# Reading a minibinder's interface with a KaiC-like protein

The target is a KaiC-like domain-containing protein from Haloarculaceae.

Target sequence: MSSAGALDDIGDVSNVLVLGPSVDESVDTGCKRLLTAGDEEAVLVVSFMLSPKQWVDGWVERVGDLPEELVVVTTSDAFTQPGETEDDLPDPVTVEYLSSPGDLTGIGMVVSKYLERWHEADREMAVCFDSLTTLLQYGETHSIYRFLHLITTRISGADARAHFHLDPDTQDKQTVSTITSTFQAIARHTDSGWEVKRR

Starting binder: GLTIEEYWARSEKTPEFQAGQRALRALFRRVVEDPEATREEEEALNALLRALFRPEEGSDRPPAELDVPRLRREIARAEAVMAAR

In silico complex, binder last:
């Protein structure tokens, strides 16, 4: 049975929290379903878990054709494998480097840059943030909550669609609850598929 | 005229753009890290972002050059709101 069909219940919601285990095939399928739901012309991914090449290869495997523009935001050294360079990436891919996942300001600046450019160009756009789990390992929780408020507000203001990954089993319930309150919709991965709750 | 990629490559190297990025980083950090961040600071952040990253509204083509007067105005505003507290 298709377990990802419930994700269609998200509709036109701008910001979605995706709750599921890190590095999971079913979660990755859901991720790509969300990124392709609106025929988006431009995709931005903040990828702390995968190198740009790994992320792009995963897209080609699950979706096929790349969007007209794909921006992968990553760190400069944490996930580079021998032989991986920007020269190995297809033409529509741009890589933006940050010094660490904890650079909330750098993340915000890069995301805001593309939101402004794409909004002015009237492009359909989608954002994947992978992941808040990693972000919580690098920064103070208070700063992360304010960052999420700022970035989700900006995403909504640009009429973009975005989803943010969190592994709830790595966090206490108060942290998950606080983060959840920022989002219009929650997509929870379970053994029986996806459960979607809209606010 | 310039392609959008040529516009960005050229603009990003100018001293004015670099000053804008420094002001943007300072203001962004203030808004994220300070629980008393004001609405005025958020508005200044948005205006500076537009001056840096929207080359010209209502046009399908980038301008020939960075709008330096606009950028300088938004940098000054950003600095003024941060200095107010």
């Amino acid at each position: 049975m298709s377990s990802a069909g419930a994700l269609d219940d998200i509709g036109d919601v701008s910001n979605v929290l995706v709750l599921g285990p890190s590095v999971d095939e079913s979660v990755d399928t859901g991720c790509k379903r969300l990124l392709t739901a609106g025929d988006e012309e431009a995709v931005l991914v903040v990828s702390f878990m995968l190198s740009p090449k790994q992320w792009v290869d995963g897209w080609v495997e699950r979706v096929g054709d790349l969007p007209e523009e794909l921006v992968v935001v990553t760190t400069s050294d944490a996930f580079t494998q021998p032989g991986e360079t920007e020269d190995d990436l297809p033409d529509p891919v741009t890589v933006e480097y940050l010094s660490s996942p904890g650079d909330l300001t750098g993340i915000g600046m890069v995301v805001s840059k593309y939101l402004e450019r794409w909004h002015e160009a009237d492009r359909e756009m989608a954002v994947c943030f992978d992941s808040l789990t990693t972000l919580l390992q690098y920064g103070e929780t208070h700063s992360i909550y304010r960052f999420l408020h700022l970035i989700t507000t900006r995403i909504s203001g640009a009429d973009a669609r975005a989803h943010f990954h969190l592994d709830p089993d790595t966090q206490d319930k108060q942290t998950v609850s606080t983060i959840t309150s920022t989002f219009q919709a929650i997509a929870r991965h379970t053994d029986s598929g996806w459960e979607v709750k809209r606010r | 005229g310039l392609t959008i990629e040529e516009y960005w490559a050229r603009s990003e190297k100018t001293p004015e753009f670099q000053a804008g990025q420094r002001a943007l980083r300072a203001l962004f950090r203030r808004v994220v890290e300070d629980p008393e961040a004001t609405r005025e600071e958020e508005e200044a952040l948005n205006a500076l972002l537009r001056a840096l990253f929207r080359p010209e509204e209502g046009s399908d083509r980038p301008p020939a050059e960075l709008d330096v007067p606009r950028l300088r105005r938004e940098i000054a505003r950003a600095e003024a709101v941060m200095a107010a507290r």

The structures and binding changes described here all come from computer prediction, not from measurement.

## Binder helices 2 and 3

Step 1. Once R25K and E33A are made in helix 2, the binder is predicted to grip the target more loosely than the starting design, which remains the baseline. R25 forms a salt bridge with target D103 and lies against T105 and M109, whereas lysine keeps only M109. Binder position 33 also loses its backbone hydrogen bond to target R146. Either loss could be responsible.

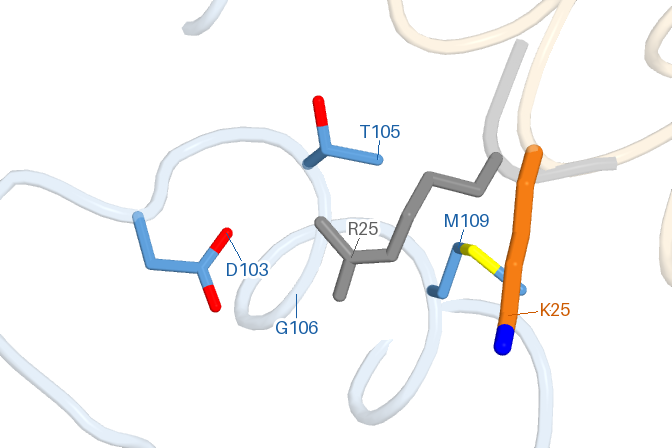
R25K is shown near target D103, T105, G106 and M109, with the old side chain gray, the new one orange and target residues blue. In every panel, a dashed line is a polar contact in that particular model; only those that persist from model to model count as bonds in the text.

Step 2. Given F17Y and N46D, the binder is expected to bind far better. In helix 2, F17 has no stable partner, but tyrosine hydrogen-bonds to target R117. In helix 3, aspartate turns a neutral hydrogen bond with target R154 into a salt bridge. Both changes offer oxygen atoms to an arginine, and their shares of the gain cannot be separated. Both enter the baseline.

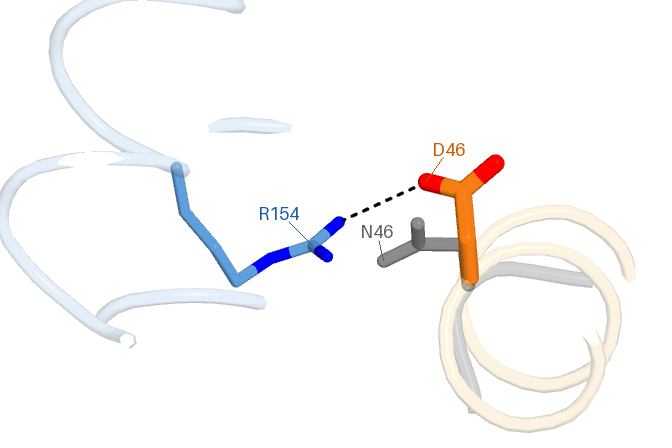
N46D is shown beside target R154.

Step 3. Between the baseline and a variant with F53I and E56D, the better predicted binder is the baseline, by far. In helix 3, F53 rests on target S112, K113 and E116, while the binder's loop residue E56 sits against the like-charged target E120. The variant cannot be placed reliably on the target, so there are no new contacts to explain the drop.

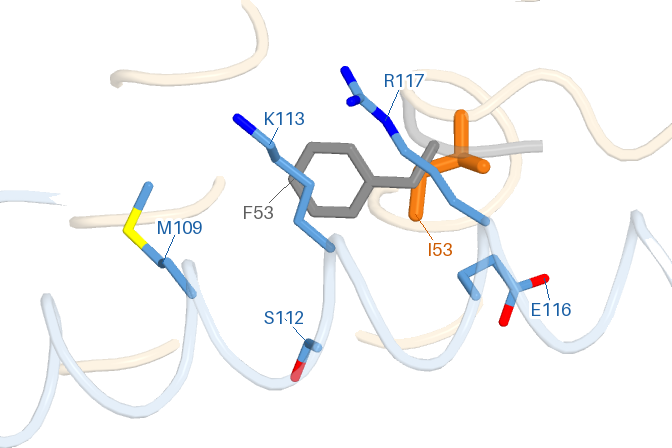
F53I is shown with target M109, S112, K113, E116 and R117.

Step 4. With L24A, the computed affinity is higher than the baseline's. Alanine still touches target M109 from helix 2, and two contacts appear elsewhere: binder F28 with target F147, and binder L49 with target M109. The smaller side chain may let the helices settle more closely against the target. L24A is carried forward.

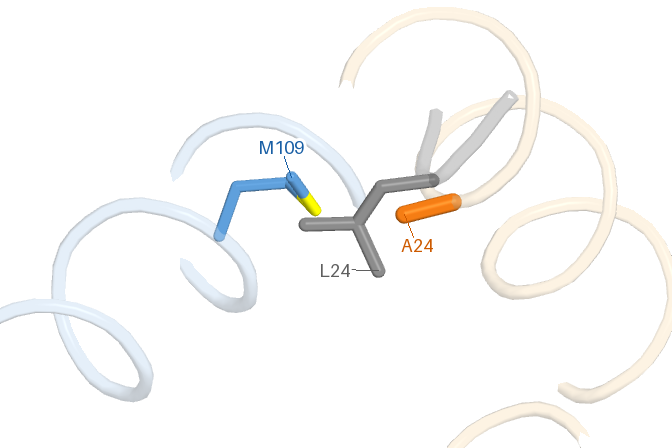
L24A is shown beside target M109.

## Binder helix 1 and the loop after helix 3

Step 5. Once W8Y and R61L are made, the modelled grip is about as tight as the baseline's. Either aromatic ring at position 8 lies against target R117, suggesting that tyrosine can stand in for tryptophan. Neither residue at loop position 61 has a lasting target contact. The baseline stays.

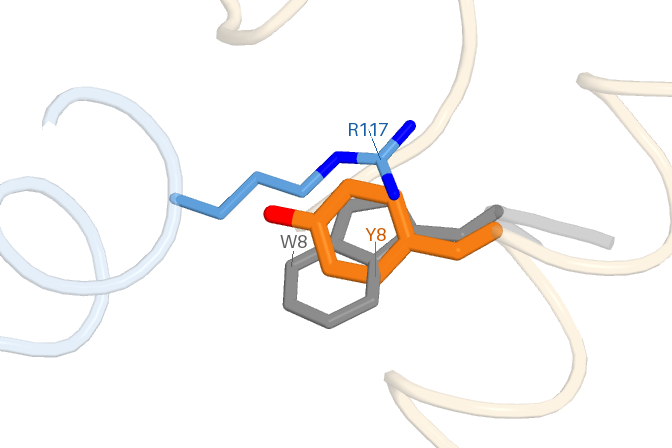
W8Y is shown beside target R117.

## Around target T105 and R146

Step 6. Given R25K and E33D, the binder is expected to bind much as before, and neither mutation is kept. In this baseline R25 already lacks its salt bridge, and lysine preserves its contacts with target T105 and M109. Binder D33 hydrogen-bonds to target S143 in place of R146, while binder V31 picks up a backbone hydrogen bond to that arginine. These preserved and replaced contacts may explain the difference from step 1.

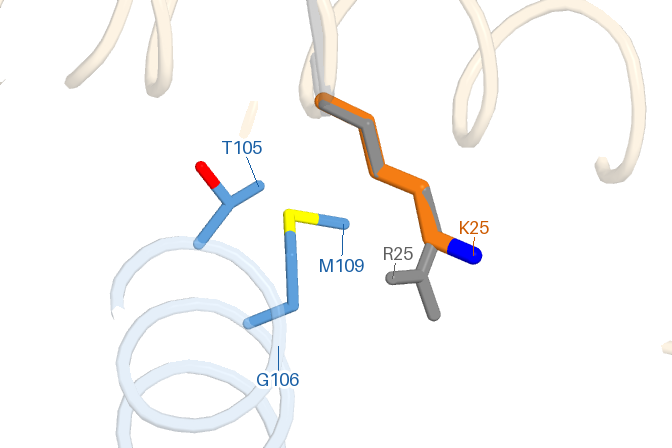
R25K is shown with target T105, G106 and M109.

Step 7. Of the baseline and a variant with V32A and E42A, the predictions prefer the baseline. The branched V32 nestles against target L104, S143 and F147, with a backbone hydrogen bond to R146. Alanine only grazes this patch. Binder position 42 gives up just a faint contact with target H149, so lost packing at 32 is the likelier cause.

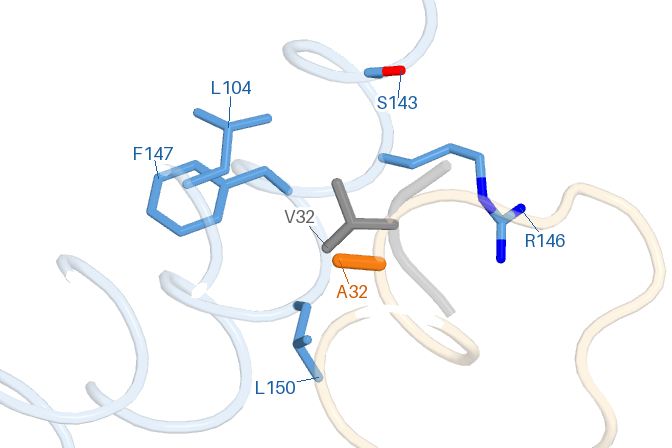
V32A is shown among target L104, S143, R146, F147 and L150.

Step 8. With E33V and E42D, the computed affinity is lower than the baseline's. V33 merely brushes target S143, and the backbone hydrogen bond to target R146 disappears without replacement, as in step 1. That loss may matter, although binder D42 also falls out of touch with target H149.

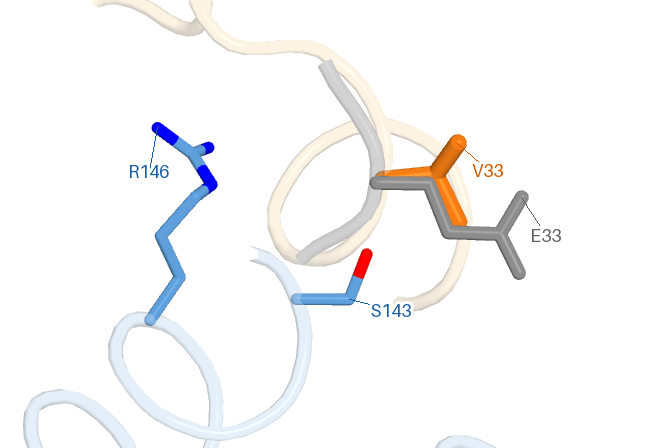
E33V is shown with target S143 and R146.

## Target R154 and the charged stretch from K113 to E120

Step 9. Once D46T and F53T are made, the binder is predicted to hold on more loosely than the baseline. T46 reduces the salt bridge with target R154 to a hydrogen bond. T53 touches target E116 and R117 but leaves S112 and K113, which the ring covers. Salt bridges gained from binder E12 to target K113 and binder R50 to target E116 apparently cannot make up for the lost charge and bulk.

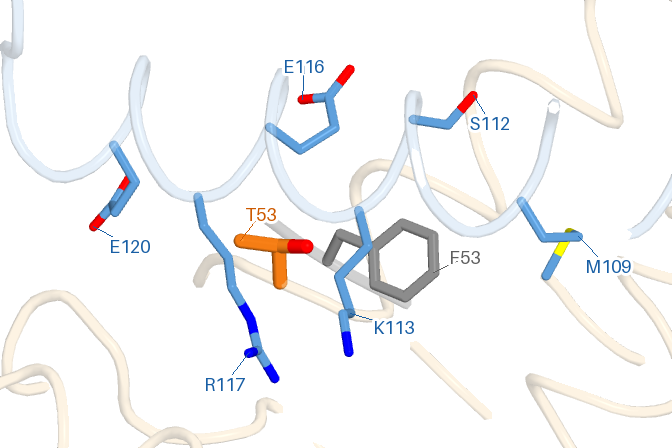
F53T is shown with target M109, S112, K113, E116, R117 and E120.

Step 10. Given E12Q and R54V, the binder is expected to bind far worse than the baseline. Glutamine resembles glutamate in size but is neutral, and the salt bridge from helix 1 to target R117 fades to a glancing contact. In the loop, V54 touches target E116 and E120 but cannot reproduce arginine's salt bridge to E116. Binder P55 also loses contact with target E120. Either broken charge pair could account for the drop.

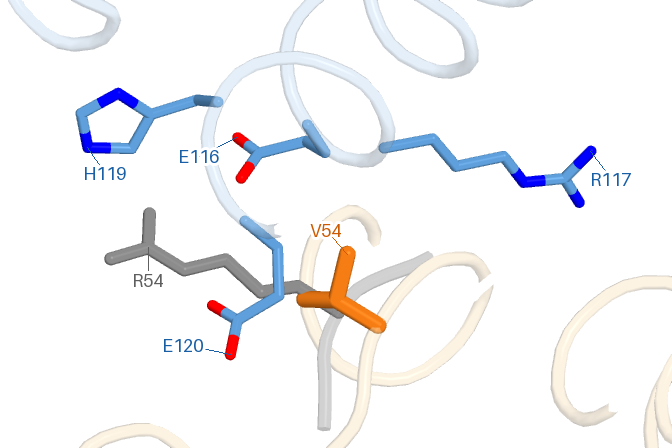
R54V is shown with target E116, R117, H119 and E120.

Step 11. Between the baseline and a variant with E33M and R54V, the baseline is much the better predicted binder. M33 retains the backbone hydrogen bond to target R146, while V54 again forfeits the salt bridge to target E116. Two large losses now share R54V, which suggests that arginine matters here, even when binder R50 pairs with target E116 instead. Neither step tests R54V alone.

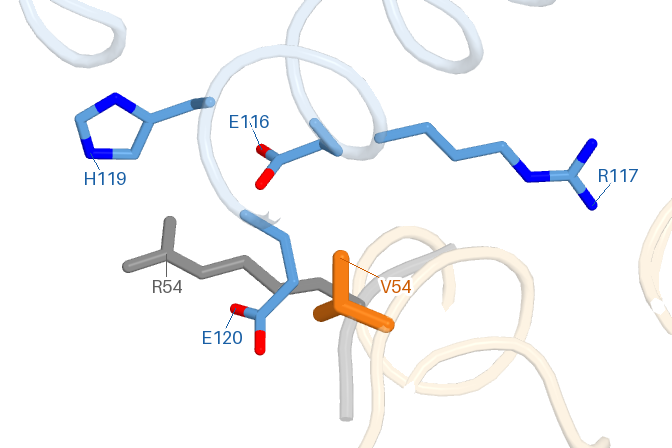
R54V is shown near target E116, R117, H119 and E120.

Step 12. With E12L and R25K, the computed affinity is far below the baseline's. Leucine loses the salt bridge to target R117 and finds no stable contact, whereas K25 still lies against target T105 and M109. Since R25K is tolerated alongside E33D in step 6, the missing charge at binder position 12 is the more plausible cause, consistent with step 10.

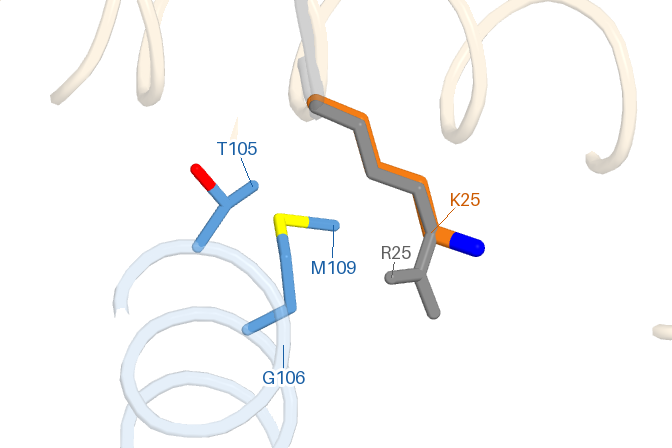
R25K is shown beside target T105, G106 and M109.

## Around target E116, E120 and R123

Step 13. Once L52V and A64G are made, the modelled grip is tighter than the baseline's. Valine gives up leucine's marginal contact with target M109. In the loop, A64 has no steady partner, but G64 makes a backbone hydrogen bond to target E120, perhaps because glycine allows more backbone conformations. Helix 1 gains contacts too: binder I4 meets target E120 and A121, and binder E5 forms a salt bridge with target R123. The mutations join the baseline as a pair, with their separate effects unknown.

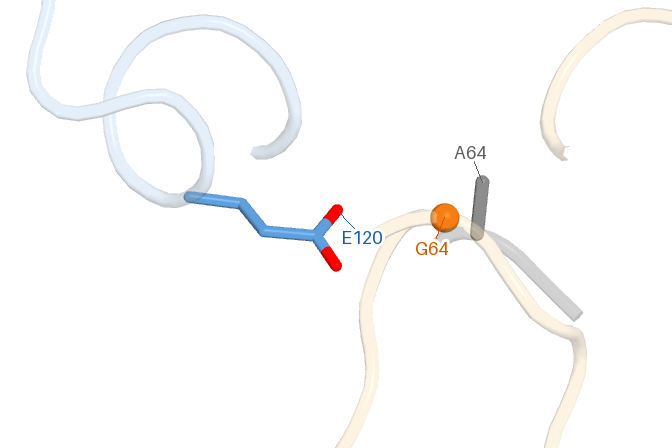
A64G is shown beside target E120.

Step 14. Given E5D and D34L, the binder is expected to bind worse than this new baseline. Aspartate keeps the charge but is one carbon shorter, and the salt bridge to target R123 vanishes. Escaping the like-charged target E69 does not appear to compensate. Binder position 34 only skims target R146 with either side chain, so lost reach at position 5 is the likelier explanation.

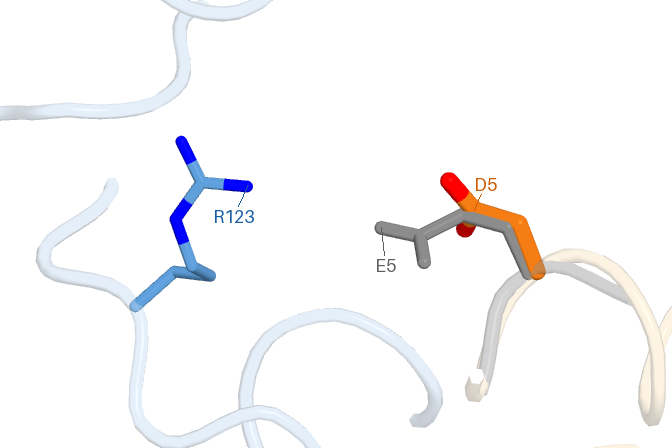
E5D is shown beside target R123.

Step 15. Of the baseline and the R50L variant, neither is predicted to be clearly the better binder. In helix 3, R50 hardly meets target E116, while leucine rests against it, and binder R54 gains a hydrogen bond to target H119. The charge at binder position 50 therefore seems dispensable. The baseline is unchanged.

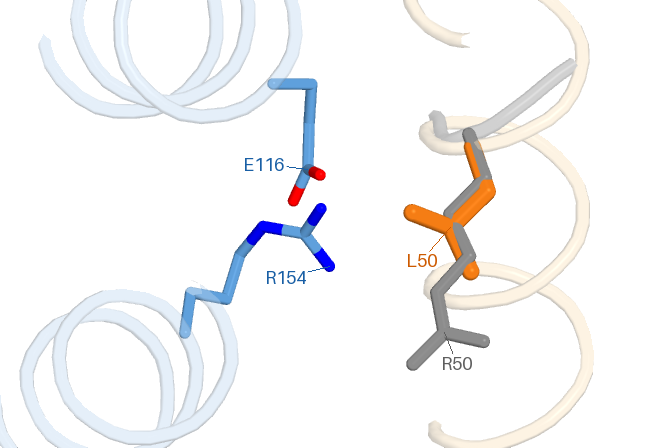
R50L is shown with target E116 and R154.

## The whole interface

The best design overall carries F17Y, L24A, N46D, L52V and A64G, and is predicted to bind far better than the starting design.

Final binder: GLTIEEYWARSEKTPEYQAGQRAARALFRRVVEDPEATREEEEALDALLRAVFRPEEGSDRPPGELDVPRLRREIARAEAVMAAR

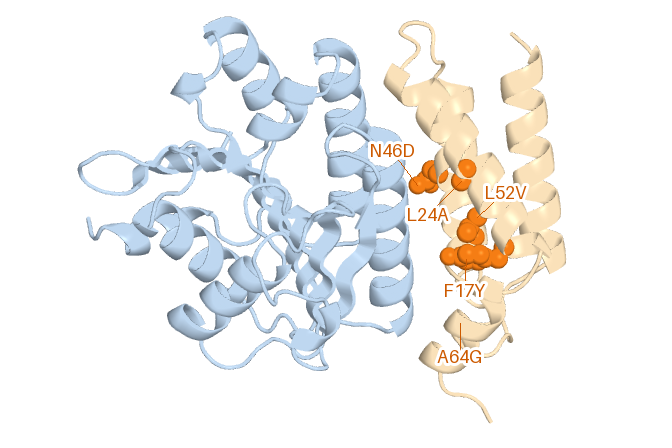
The final complex is shown with the target pale blue, the binder pale orange and the side chains that differ from the start as orange spheres.

The predictions favor a hydrophobic binder face in which F28, V32, L45, L49 and F53 cover the target helices around M109, S112, F147 and L150. A small alanine suits binder position 24, while valine at 32 and a large ring at 53 appear worth keeping, as does a backbone hydrogen bond to target R146.

Around that face, they favor complementary charges with enough reach: binder E5 for target R123, binder E12 for target K113 and R117, binder D46 for target R154, and binder R54 for target E116. Glycine at binder position 64 accompanies a backbone hydrogen bond to target E120. Most of these preferences are inferred from paired mutations.

The changes to avoid, on these predictions, are neutralizing binder positions 12, 46 or 54, shortening the acid at 5, and shrinking the side chains at 32 or 53.